# Substitutions in an antibody Fv against 6-carboxy-5,6,7,8-tetrahydropterin synthase

The target was 6-carboxy-5,6,7,8-tetrahydropterin synthase from Nitrospinota.

Target sequence: MYEVYVTTRFSAAHQLRGYDGKYENLHGHNWTASVTVEAKELDEIGVGIDFVELKRMVDDFLSKLDYHNINEVPPFDTQNPSAENIARWLFKQLEAAIDKQHARVKRVEVYETPESGAAYFE

Starting Fv, numbered sequentially along each chain: VH: QVQLVQSGAEVKKPGSSVKVSCKASGYTIGKGDIHWVRQAPGQGLEWMGEIMPKVGYADYNQRFKGRVTITADESTSTAYMELSSLRSEDTAVYYCARLVSLGAFALDIWGQGTLVTVSS VL: DIVMTQTPLSLSVTPGQPASISCRSSQSFGRPIFLPDLHWYLQKPGQSPQLLIYEVSNRASGVPDRFSGSGSGTDFTLKISRVEAEDVGVYYCMQELQEPYTFGQGTKLEIK

All structures and binding outcomes were computational predictions, untested by experiment.

## Trial 1. VH S101F

Weaker binding than the starting baseline was computed for VH S101F, in CDR-H3. VH Ser101 had rested against target Tyr67 and made a backbone hydrogen bond to it. With phenylalanine, the Fv could not be placed reliably, which suggested too little room for an aromatic ring.

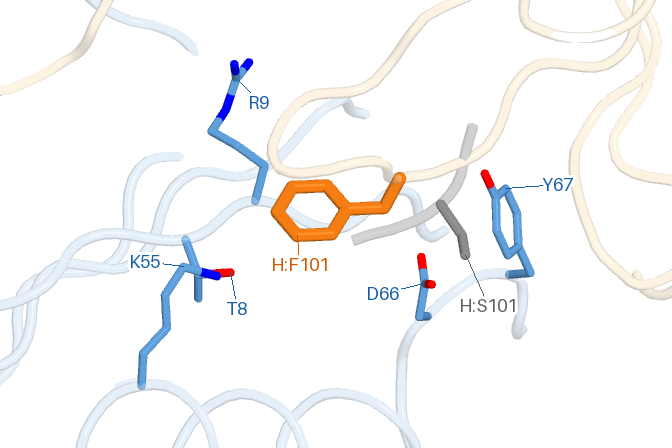
VH S101F overlaid on the baseline pose, with the old side chain gray, the new orange, and target residues including Arg9, Asp66 and Tyr67 blue. The close-ups each come from a single predicted structure, whose polar contacts are dashed; the text counts only contacts that most of the models share.

## Trial 2. VL Q98S

Against the baseline, the predicted outcome for VL Q98S, in CDR-L3, was essentially a wash. Neither glutamine nor the shorter serine engaged the target consistently, so the exchange probably had little to disturb. Glutamine was retained.

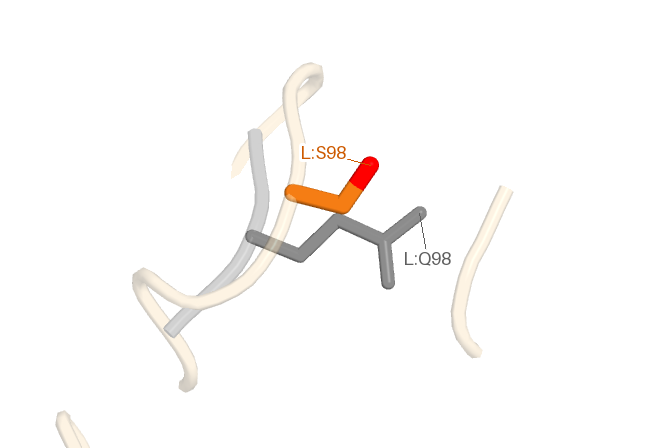
VL Q98S, with no target residue near enough to be drawn.

## Trial 3. VH G32M

On this prediction, VH G32M would make binding weaker. VH Gly32, in CDR-H1, had only grazed target Tyr67, and the methionine variant gave no dependable binding orientation. Glycine may have provided clearance beside that ring, or allowed a loop conformation that a side chain would strain.

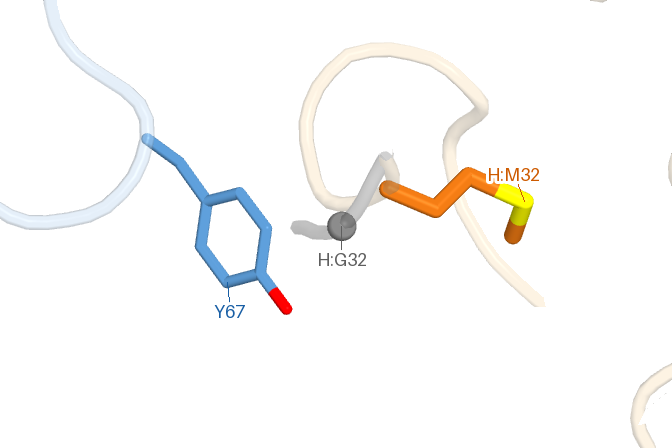
VH G32M beside target Tyr67.

## Trial 4. VH L102G

VH L102G left the modelled hold on the target looser than the baseline's. In CDR-H3, VH Leu102 had packed against target Phe10, Ser63 and Asp66, spanning a strand, a helix and a loop. The variant's placement was uncertain. Glycine presumably removed this nonpolar bridge and may also have made the loop more flexible.

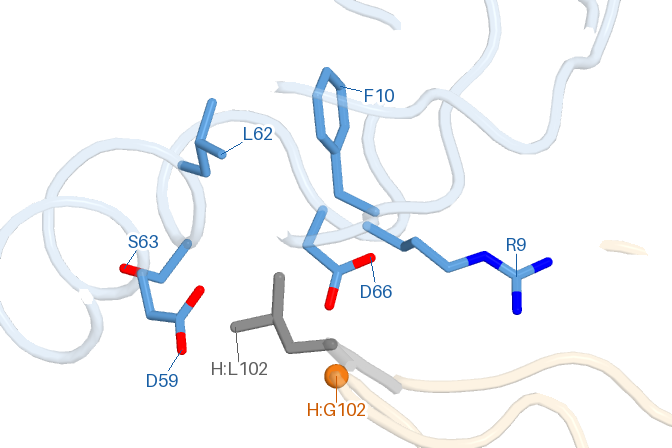
VH L102G among target residues including Phe10, Leu62, Ser63 and Asp66.

## Trial 5. VH V55L

VH V55L, in CDR-H2, was predicted to be an affinity-reducing substitution. VH Val55 had sat against target loop residues His68 and Asn69, whereas leucine yielded no trustworthy complex. Both side chains are hydrophobic, so leucine's greater length or different branching was the likelier problem.

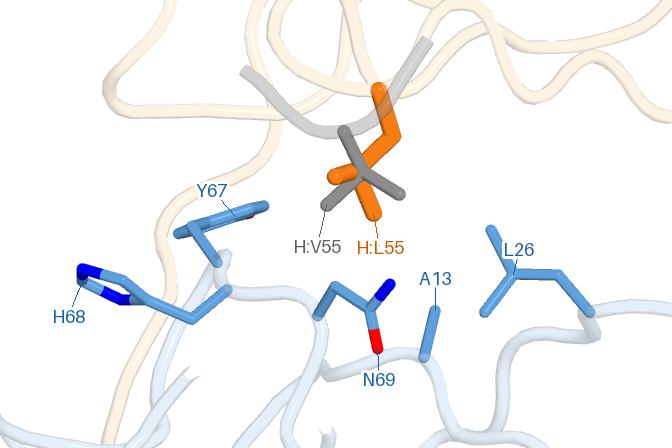
VH V55L near target Tyr67, His68 and Asn69.

## Trial 6. VH F105D

With VH F105D in place, the Fv was expected to bind more loosely. The ring of VH Phe105, in CDR-H3, had covered target strand residues Arg9, Phe10, Ser11 and Asn30. No convincing arrangement emerged with aspartate. Any attraction to target Arg9 apparently could not replace that broad packing surface, and the starting design remained the baseline.

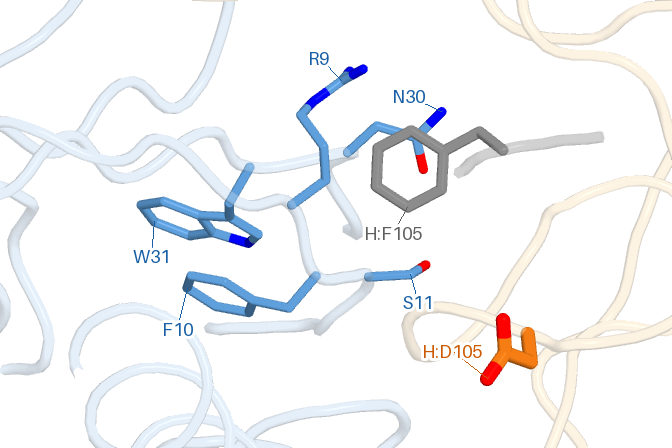
VH F105D overlaid on the baseline pose, with target Arg9, Phe10, Ser11 and Asn30.

## Trial 7. VH M52I

Tighter binding was computed for VH M52I, in CDR-H2. Methionine had contacted target Ala12 and Gly28, while isoleucine kept Ala12 and exchanged Gly28 for Tyr67. Seating a less flexible, branched side chain against the tyrosine plausibly improved the hydrophobic fit. The substitution entered the baseline.

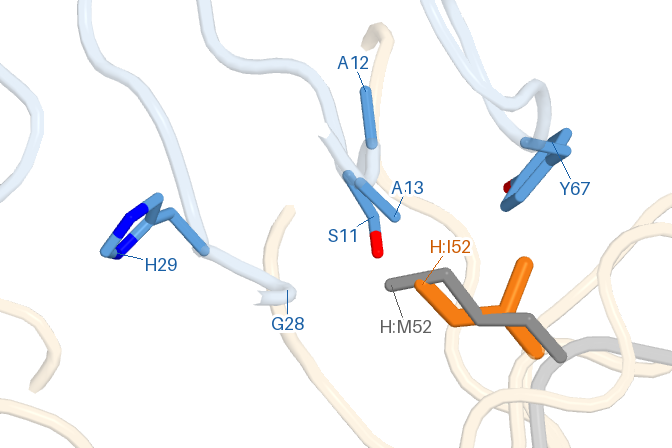
VH M52I with target residues including Ala12, Gly28 and Tyr67.

## Trial 8. VH V55I

Relative to the new baseline, the predicted outcome for VH V55I was a loss. Isoleucine met target His68 and Asn69 just as valine had, so the contacts did not explain the result. Taken with the leucine trial, it suggested that even one extra carbon was unwelcome here.

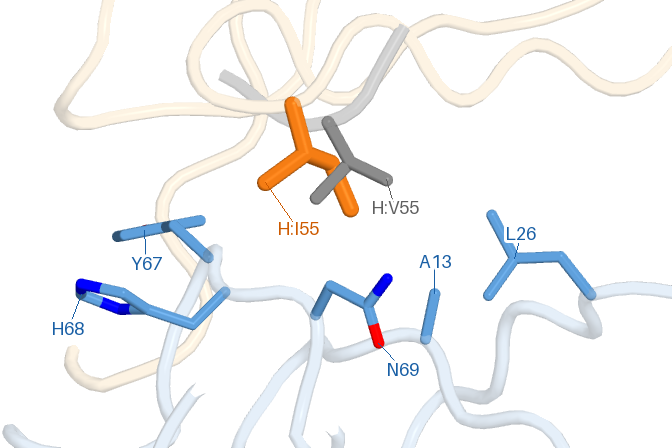
VH V55I near target Leu26, His68 and Asn69.

## Trial 9. VH G32L

The prediction was that VH G32L would make binding much weaker. Glycine had lightly brushed target Tyr67, and with leucine no reliable binding mode was found. As with methionine, the added bulk may have crowded the tyrosine or distorted CDR-H1.

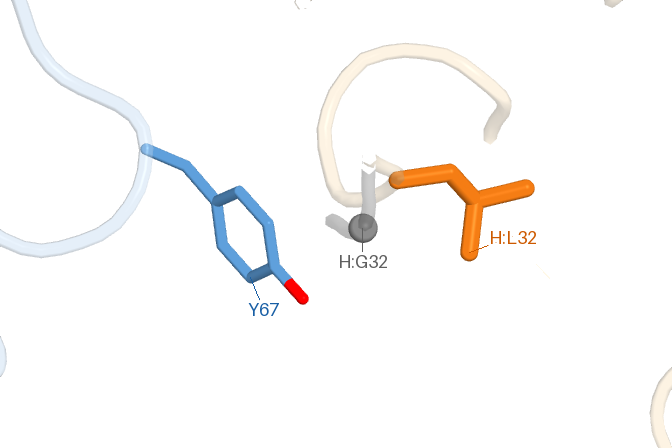
VH G32L next to target Tyr67.

## Trial 10. VL D37N

VL D37N, in CDR-L1, left the predicted grip on the target tighter than the baseline's. The aspartate's salt bridge to target Arg9 became a hydrogen bond from asparagine, and VL Pro36 gained a backbone hydrogen bond to the same arginine. Because VL Glu55 already offered Arg9 a countercharge, a neutral amide may have sufficed while costing less to desolvate. The substitution was carried forward alongside VH M52I.

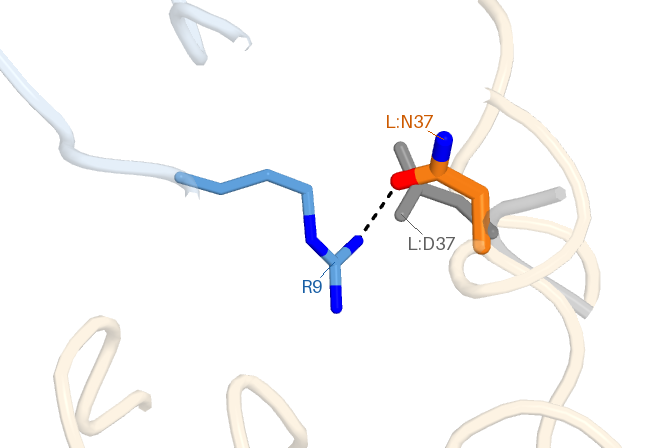
VL D37N with target Arg9.

## Trial 11. VH V55I

Repeated on the baseline containing VL D37N, VH V55I was modelled as a strongly affinity-reducing change. Valine had still lain against target His68 and Asn69, but this time the isoleucine variant could not be positioned with confidence. The result reinforced the apparent size limit, although the contacts did not show why the penalty grew.

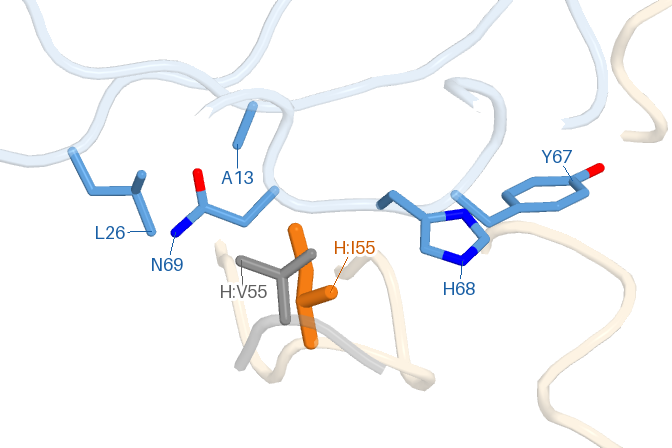
VH V55I among target Ala13, Leu26, Tyr67, His68 and Asn69.

## Trial 12. VL L35D

Once VL L35D was introduced into CDR-L1, the Fv was predicted to bind more tightly. Neither leucine nor aspartate made a persistent target contact. Elsewhere, target Tyr67 lost its packing with VH Asp33 and its backbone hydrogen bond with VH Leu99, so the contacts did not account for the gain. An indirect effect on loop shape or charge was possible. The substitution joined the baseline.

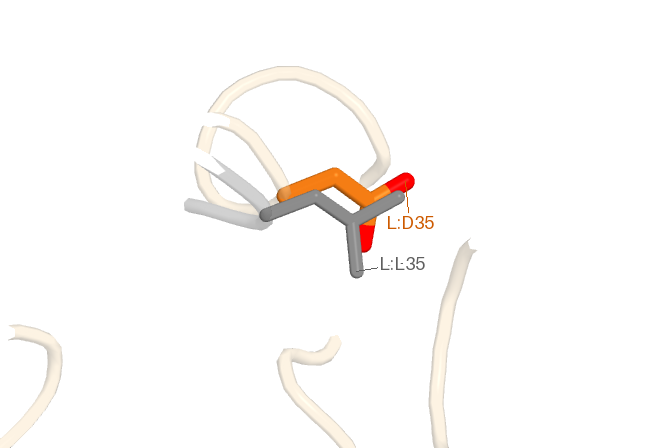
VL L35D, with no target residue within drawing range.

## Trial 13. VL I33P

Weaker binding was computed for VL I33P, in CDR-L1. Isoleucine had leaned on target Thr7 and Tyr111, whereas proline touched Thr7 and Thr32. VL Arg31 also lost its salt bridge to target Glu109 and its hydrogen bond to Tyr111, and VL Glu55 stopped packing against target Arg9. Proline's constrained backbone may have reshaped the loop, at a cost that renewed contact between VH Asp33 and target Tyr67 did not repay.

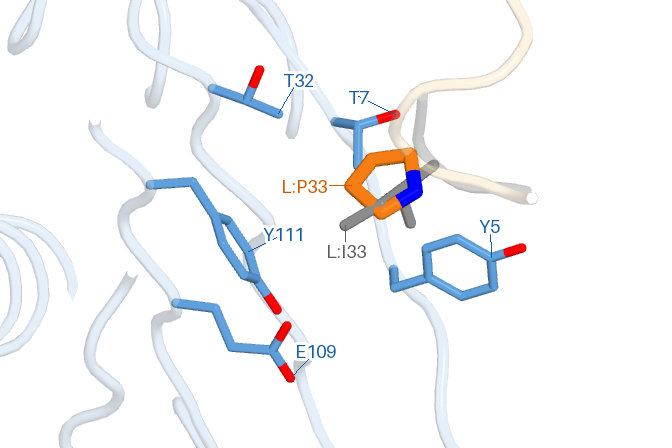
VL I33P with target Tyr5, Thr7, Thr32, Glu109 and Tyr111.

## Trial 14. VH S101N

Compared with the baseline, the predicted outcome for VH S101N was about even. Serine had packed against target Tyr67 and hydrogen-bonded to both it and Asp66, while asparagine merely skimmed Asp66. Gains elsewhere may have compensated: VH Lys31 met target Tyr67, VH Phe105 met target Ser11, and VH Tyr57 hydrogen-bonded to the backbone of target Gly28. Serine was retained.

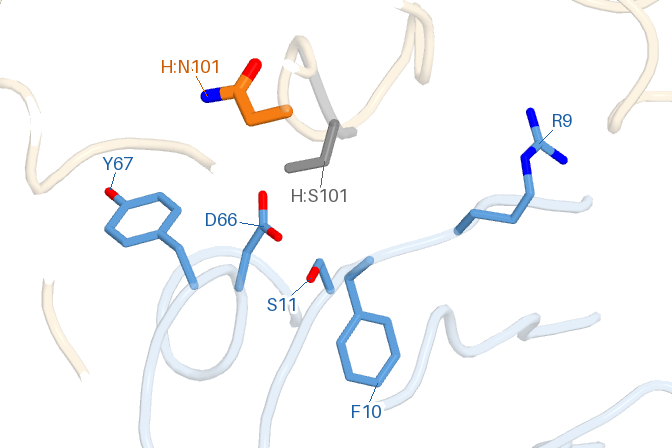
VH S101N near target residues including Ser11, Asp66 and Tyr67.

## Final design and interface preferences

The best design combined VH M52I, VL D37N and VL L35D. It was predicted to bind far better than the starting Fv, with moderate confidence in the modelled interface.

Final sequence: VH: QVQLVQSGAEVKKPGSSVKVSCKASGYTIGKGDIHWVRQAPGQGLEWMGEIIPKVGYADYNQRFKGRVTITADESTSTAYMELSSLRSEDTAVYYCARLVSLGAFALDIWGQGTLVTVSS VL: DIVMTQTPLSLSVTPGQPASISCRSSQSFGRPIFDPNLHWYLQKPGQSPQLLIYEVSNRASGVPDRFSGSGSGTDFTLKISRVEAEDVGVYYCMQELQEPYTFGQGTKLEIK

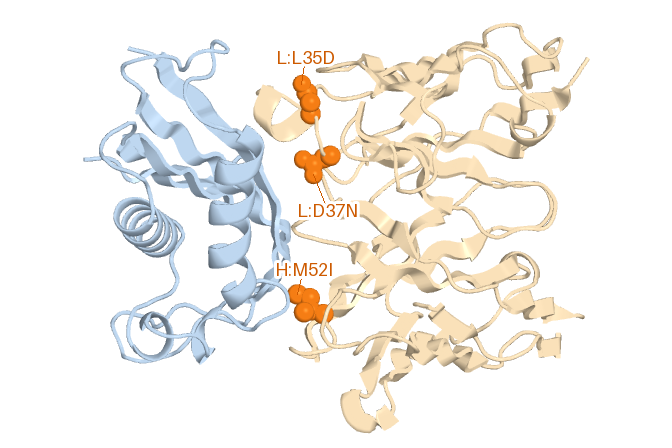
The final complex, with the target pale blue, the Fv pale orange and the substituted side chains as orange spheres.

The predictions favored closely fitted hydrophobic side chains in VH: branched Ile52 against target Ala12 and Tyr67, compact Val55 against target His68 and Asn69, Leu102 along the target helix, and aromatic Phe105 over target Arg9, Phe10 and Asn30. They also favored glycine at VH 32 and a small polar residue at VH 101.

In VL, the modelled interface used nonpolar Ile33 and Phe34 around target Tyr111, with salt bridges from Arg31 to target Glu109 and from Glu55 to target Arg9, although only Ile33 among these was varied. Neutral VL Asn37 and acidic VL Asp35 were preferred, even though neither held a steady target contact in the final model.

The predictions disfavored added bulk at VH 32 and 55, an aromatic ring at VH 101, loss of the large hydrophobic side chains at VH 102 and 105, and proline at VL 33.